Client: The target is a sulfur transfer protein from Corynebacterium: MINFTFNGTSMHCAELSVEQLVKQEIGHDTGVAVAINAAVVPRSQWSRMISNEDSVEILTAIQGG

My starting binder is this nanobody: QLQLVESGGGLVQAGGSMRLSCAASGSISNSVMGWHRQAPGKQRELVAAIVRGLTYYDDSVKGRFTISRDNTKNTVYLQMNSLKVEDTAVYYCARFPTYDLDDYPYWGQGTQVTVSS

The predicted pose of the binder on its target:
């Protein structure tokens, strides 16, 4: 089990990757930007596992794409 | 009731710089905040957004505009550099209900930015 924040909201769950979090919370990968600890995680690195106490931020904007 | 008050707009020469401020009446530390603008005869468009450390910029302003915030002052900023006549618009501070920037935001009254050639 890990604890991390998703846009400032506490999450307590089993370990998961960025890709899994996006699928779970967003449902698609179009126009999605992700940062962990204020560092952007490009789509090529979404297999990265979220660590305990990470700060995860996500924004989506479909207008561009 | 959250209130957003924009300031810092005015008249500026093309190529100049201007910083807009948005004072919030409550905490914005966990909020998705941003700026929209509406040029005469056009629809309101998203300019920039920020949540904690993650930022988004419209392609038309990348490299010229910087969004930032000061959580201790509950204030969001838009630093606008290398201004162009086409940046002329009313700029609205926005709070988004979710991470989805296409959702309808809550916004303030706006501040006019006029860029003259």
């Amino acid at each position: 089990m890990i604890n991390f924040t998703f846009n400032g909201t506490s999450m307590h769950c089993a370990e998961l990757s960025v890709e899994q979090l996006v699928k779970q919370e967003i449902g698609h990968d179009t126009g999605v930007a992700v940062a962990i600890n204020a560092a952007v995680v490009p789509r090529s690195q979404w297999s990265r596992m979220i660590s305990n106490e990470d700060s995860v931020e996500i924004l989506t904007a479909i207008q561009g794409g | 009731q959250l209130q957003l008050v924009e300031s810092g707009g005015g008249l500026v020469q093309a190529g100049g710089s201007m910083r807009l401020s948005c004072a919030a009446s409550g905490s914005i530390s966990n909020s998705v905040m941003g700026w929209h603008r509406q040029a005469p005869g056009k629809q309101r468009e998203l300019v920039a957004a920020i949540v904690r450390g993650l930022t988004y910029y419209d392609d038309s302003v990348k490299g010229r505009f910087t969004i930032s915030r000061d959580n201790t002052k509950n204030t969001v900023y838009l630093q606008m550099n290398s201004l162009k006549v086409e940046d002329t618009a009313v700029y609205y501070c926005a709070r988004f209900p979710t991470y989805d920037l296409d959702d309808y935001p809550y916004w303030g009254q706006g501040t006019q930015v006029t860029v003259s050639s």

Where do they meet?

Consultant: Mainly on the target's strands, at Ala33 to Ala35 and Glu57 to Thr60, and on nearby loops. The binder's CDR2 lays Leu54 across both strands, while Tyr99 and Leu101 in CDR3 hydrogen-bond backbone to backbone with target Thr60. Numbering is sequential along each chain, not by an antibody scheme. All structures and binding effects here are computed, not measured.

Client: What does V32E do in the binder's CDR1?

Consultant: It is predicted to be harmful. Val32 rests against target Leu59, and with glutamate the binder has no reliably modelled position. A charge probably sits poorly beside that nonpolar side chain.

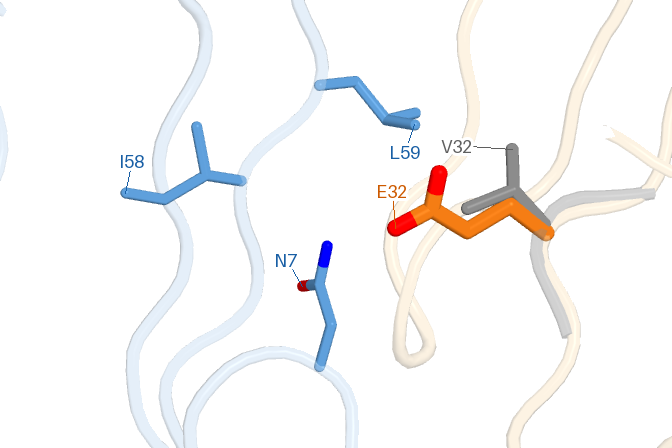
V32E, laid onto the earlier pose near target Asn7, Ile58 and Leu59, with the old side chain gray, the new one orange and target residues blue. Dashes in these pictures mark polar contacts in a single prediction; the description keeps to bonds found in a majority of the models.

Client: And D102S, in CDR3?

Consultant: This mutant is expected to be a much stronger binder and becomes the running best. Asp102 touches target Ile62 and hydrogen-bonds to its backbone, whereas serine only grazes target Thr60. Elsewhere, binder Tyr99 gains a hydrogen bond to target Glu57 and contact with Asn7, and binder Tyr56 reaches target Gly31, while binder Asn30, Val51 and Arg52 give up contacts. Removing the aspartate may let CDR3 settle better.

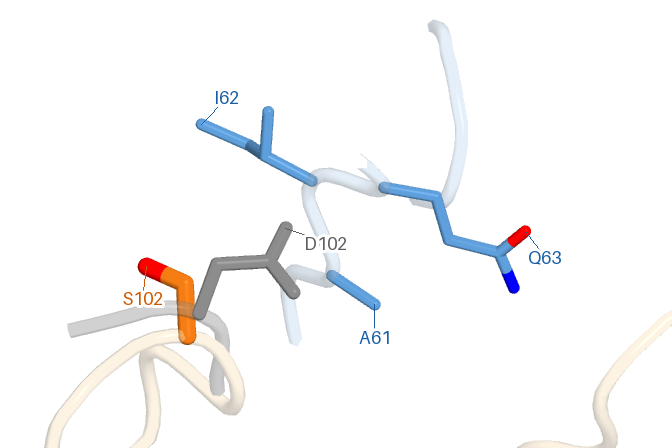
D102S beside target Ala61, Ile62 and Gln63.

Client: What about D58I, in CDR2?

Consultant: It is predicted to be harmless but no improvement, so Asp58 stays. Neither side chain keeps a lasting contact with the target, which likely explains the indifference.

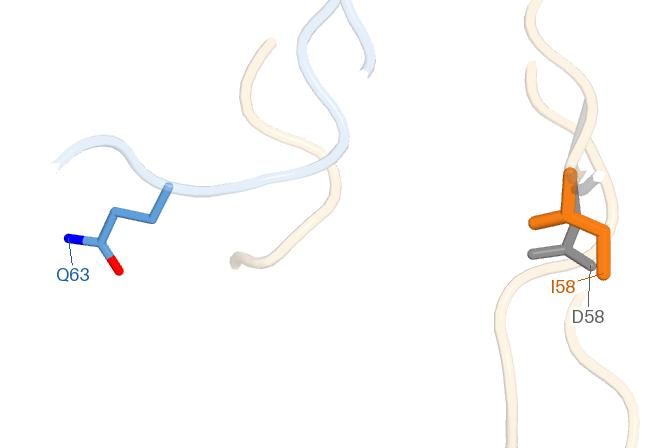
D58I with target Gln63.

Client: How does L54V fare?

Consultant: The mutant is predicted to bind far more weakly. Leu54 covers target Ala33 to Ala35 and Glu57 to Leu59, and with valine no dependable binding arrangement emerges. Valine is probably too short to fill this largely nonpolar patch.

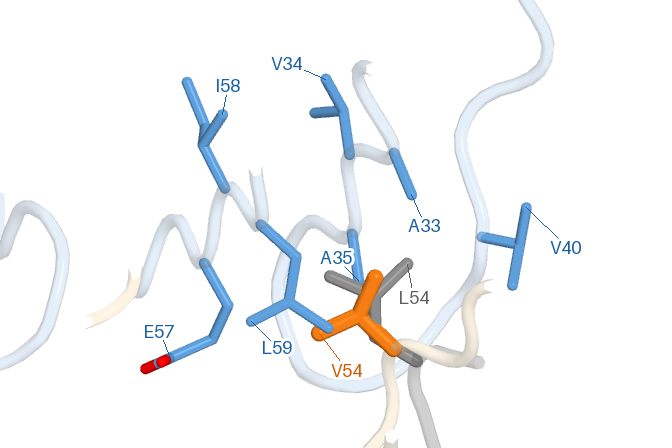
L54V among target Ala33 to Ala35, Val40 and Glu57 to Leu59.

Client: And V51T, also in CDR2?

Consultant: It is predicted to be very helpful, and joins D102S in the running best. Threonine keeps valine's contact with target Leu59 and adds a hydrogen bond to Glu57, which now also bonds to the backbone of binder Arg52 and Gly53. That network seems to outweigh losing Arg52's salt bridge and the contacts of binder Val32 and Tyr56 with target Leu59 and Gly31, respectively.

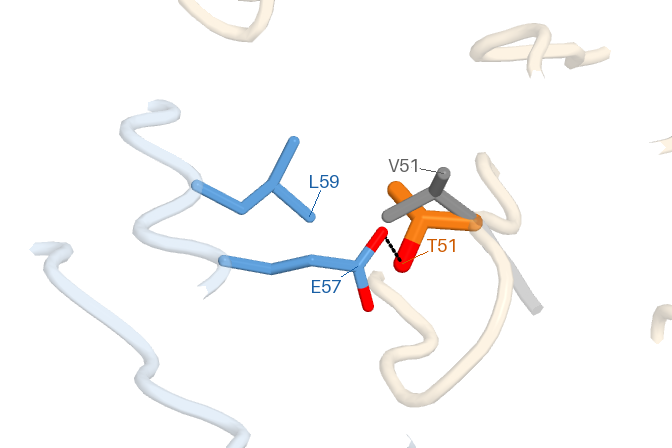
V51T beside target Glu57 and Leu59.

Client: What does L54V do with Thr51 in place?

Consultant: Again, a much weaker binder is expected. Valine touches target Ala35 and Leu59 but misses Ala33, Val34 and Glu57, which leucine reaches. This supports the idea that length matters here.

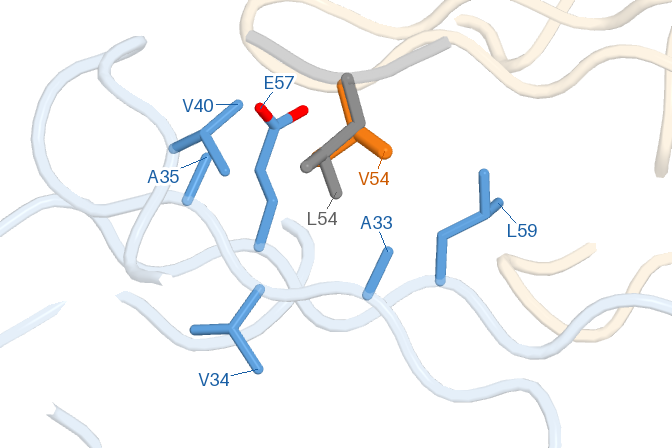
L54V in the Thr51 design, near target Ala33 to Ala35, Glu57 and Leu59.

Client: And next door, G53L?

Consultant: That replacement is predicted to be very harmful. Leucine keeps glycine's backbone hydrogen bond to target Glu57 and adds packing against Ala35, Ala38 and Glu57. However, binder Arg52 loses its backbone bond to that glutamate, and binder Tyr99 leaves target Ile58. The turn may not accommodate a bulky side chain without strain.

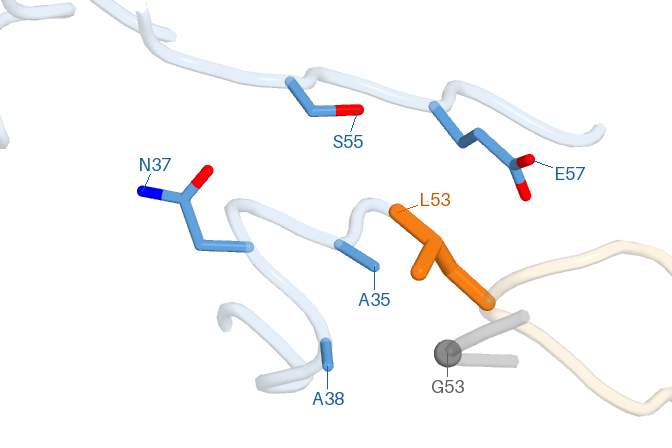
G53L near target Ala35, Ala38 and Glu57.

Client: What happens with Y56R, further along CDR2?

Consultant: Binding is predicted to be far weaker. Tyr56 lies against target Ala61, while the arginine mutant cannot be placed with confidence. A flexible, charged chain is probably a poor substitute for a ring over that methyl group.

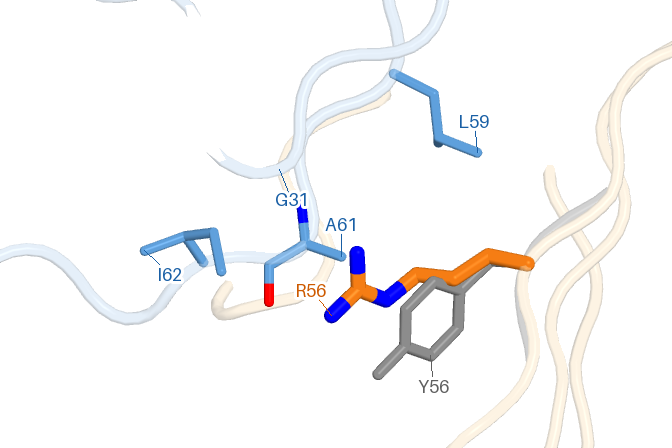
Y56R, laid onto the earlier pose near target Gly31, Leu59, Ala61 and Ile62.

Client: How about L54M?

Consultant: It is expected to be a weaker binder. Methionine touches the same target residues as leucine, so the contacts don't explain the drop. Leucine's branched, less flexible shape may fit better.

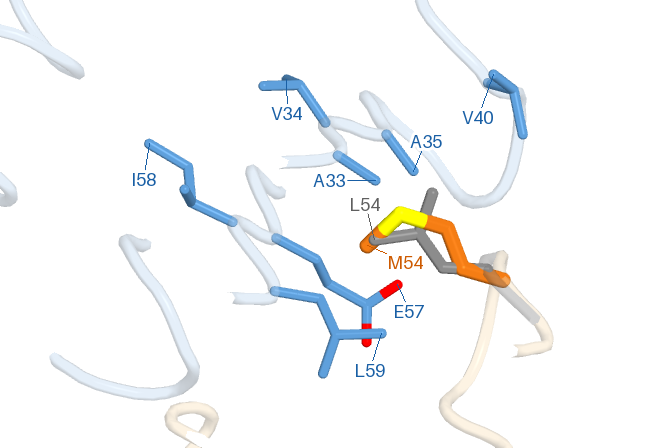
L54M among target Ala33 to Ala35 and Glu57 to Leu59.

Client: And D100L, in CDR3?

Consultant: This mutant is predicted to bind more weakly. Asp100 only brushes target Thr60. Leucine settles against Thr60 and Gln63, but binder Leu101 loses its own packing on target Thr60, so the new contacts may displace a more useful one.

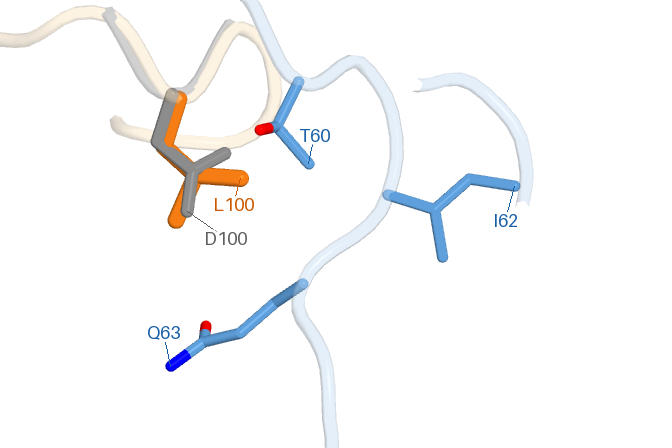
D100L with target Thr60, Ile62 and Gln63.

Client: What does V32P do?

Consultant: Predicted binding is about the same, and Val32 stays. In the running best, valine hardly reaches target Leu59, so little seems lost when proline makes no persistent contact.

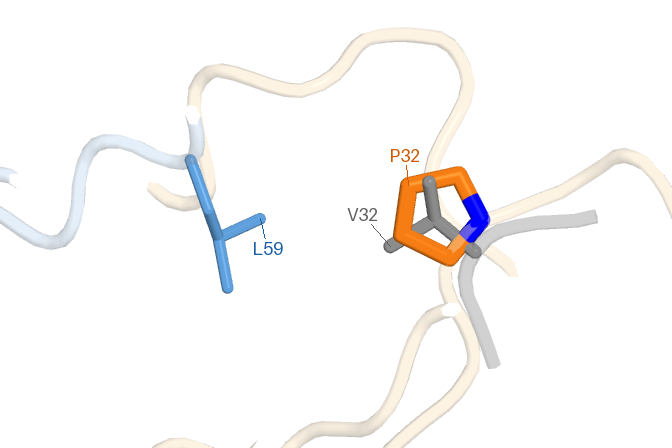
V32P near target Leu59.

Client: And G53I?

Consultant: A far weaker binder is expected. Isoleucine adds packing against target Ala35, Ala38 and Glu57 and keeps the backbone hydrogen bond, so contacts alone don't account for it. Taken with G53L, this suggests the turn needs glycine's small size or backbone freedom.

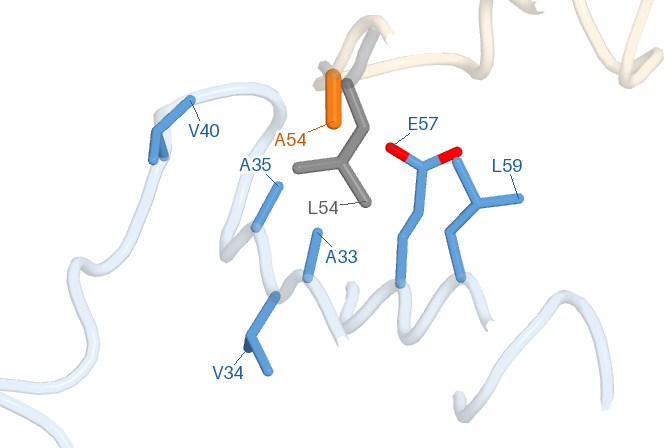
L54A, laid onto the earlier pose near target Ala33 to Ala35, Glu57 and Leu59.

Client: And L54A, which in order comes just before G53I and starts from the same running best?

Consultant: It is predicted to be very harmful. Alanine removes most of the side chain that spans the target's strands, and no trustworthy pose remains. As with valine, the patch is probably left unfilled.

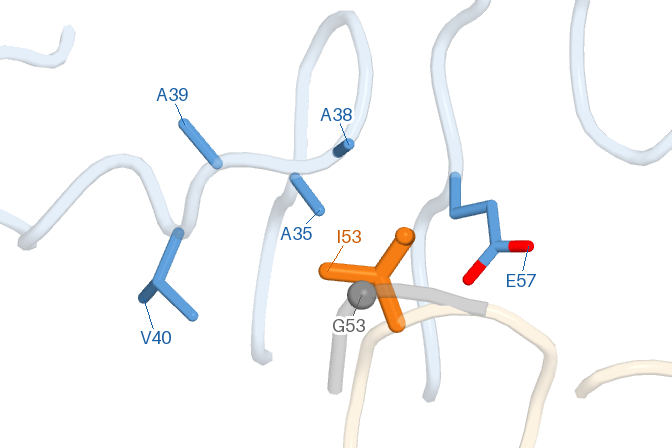
G53I near target Ala35, Ala38 to Val40 and Glu57.

Client: What about D100S?

Consultant: It is predicted to be harmless, and is not carried forward. Serine skims target Thr60 just as aspartate does, and binder Ser102 picks up contact with target Ile62. The charge at this position appears dispensable.

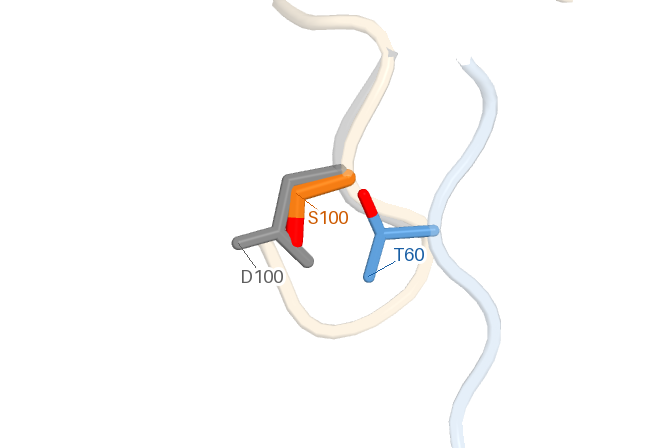
D100S beside target Thr60.

Client: How does Y56F fare?

Consultant: It is expected to bind about as tightly, so Tyr56 stays. Both rings rest on target Ala61, suggesting that the ring matters and the hydroxyl does not.

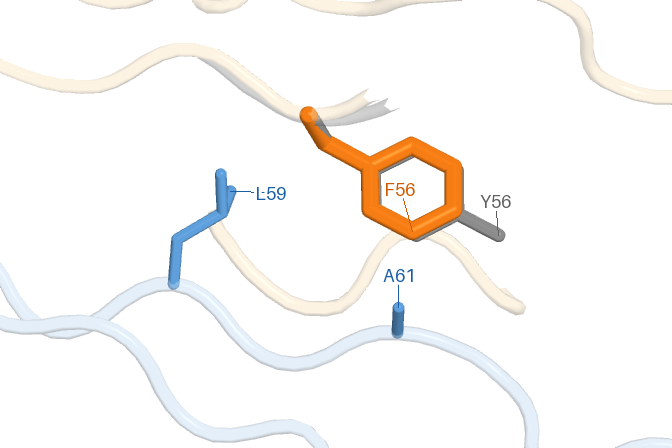
Y56F with target Leu59 and Ala61.

Client: And S102G?

Consultant: No real change is predicted, and serine is kept. In the running best Ser102 lies against target Gln63, while glycine only just meets Thr60. The earlier gain therefore probably comes from removing aspartate more than from adding serine.

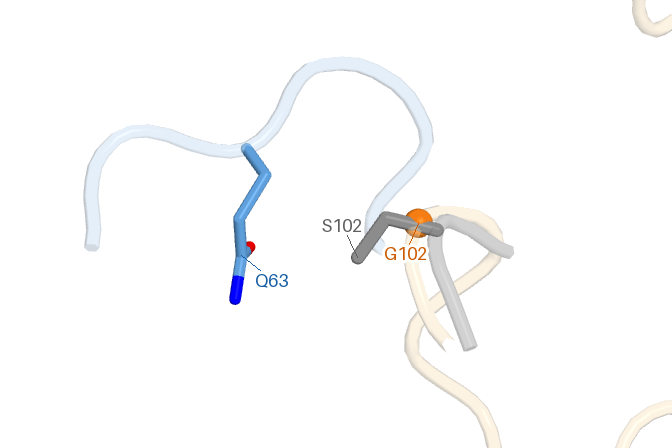
S102G near target Gln63.

Client: What does L101W do in CDR3?

Consultant: The mutant is predicted to bind much more weakly. Leu101 fits against target Leu59, Thr60 and Ala61, but tryptophan retains only Leu59. Binder positions 99 and 101 both lose their backbone bonds to target Thr60, and Tyr99 also loses target Ile58. The large ring likely pries CDR3 off the strand.

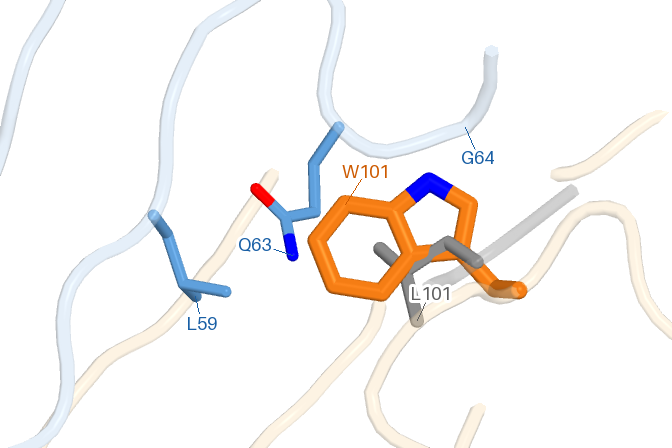
L101W, with the old binder laid onto the new pose, near target Leu59, Gln63 and Gly64.

Client: Which design comes out best?

Consultant: The one carrying V51T and D102S, which has a confidently modelled interface and is predicted to bind far more tightly than the start: QLQLVESGGGLVQAGGSMRLSCAASGSISNSVMGWHRQAPGKQRELVAAITRGLTYYDDSVKGRFTISRDNTKNTVYLQMNSLKVEDTAVYYCARFPTYDLSDYPYWGQGTQVTVSS

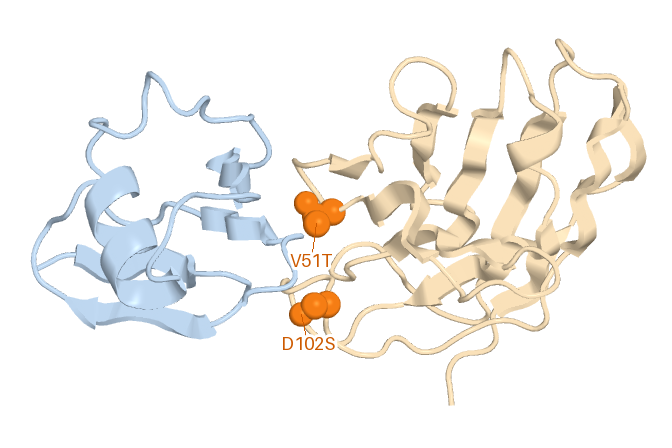
The final complex, with the target pale blue, the binder pale orange and the V51T and D102S side chains as orange spheres.

Client: So what does this target want from a binder?

Consultant: In CDR2, the predictions favor Thr51 and the backbone of Arg52 and Gly53 hydrogen-bonding to target Glu57, leucine at 54 spanning the strands, and an aromatic ring at 56 over target Ala61. In CDR3, they favor Tyr99 bonding to target Glu57, Tyr99 and Leu101 pairing with the backbone of target Thr60, and a small, uncharged residue at 102.

They disfavor glutamate at binder position 32, bulk at 53, shorter or more flexible side chains at 54, arginine at 56, leucine at 100, tryptophan at 101 and aspartate at 102. Extra nonpolar contact alone does not bring tighter predicted binding.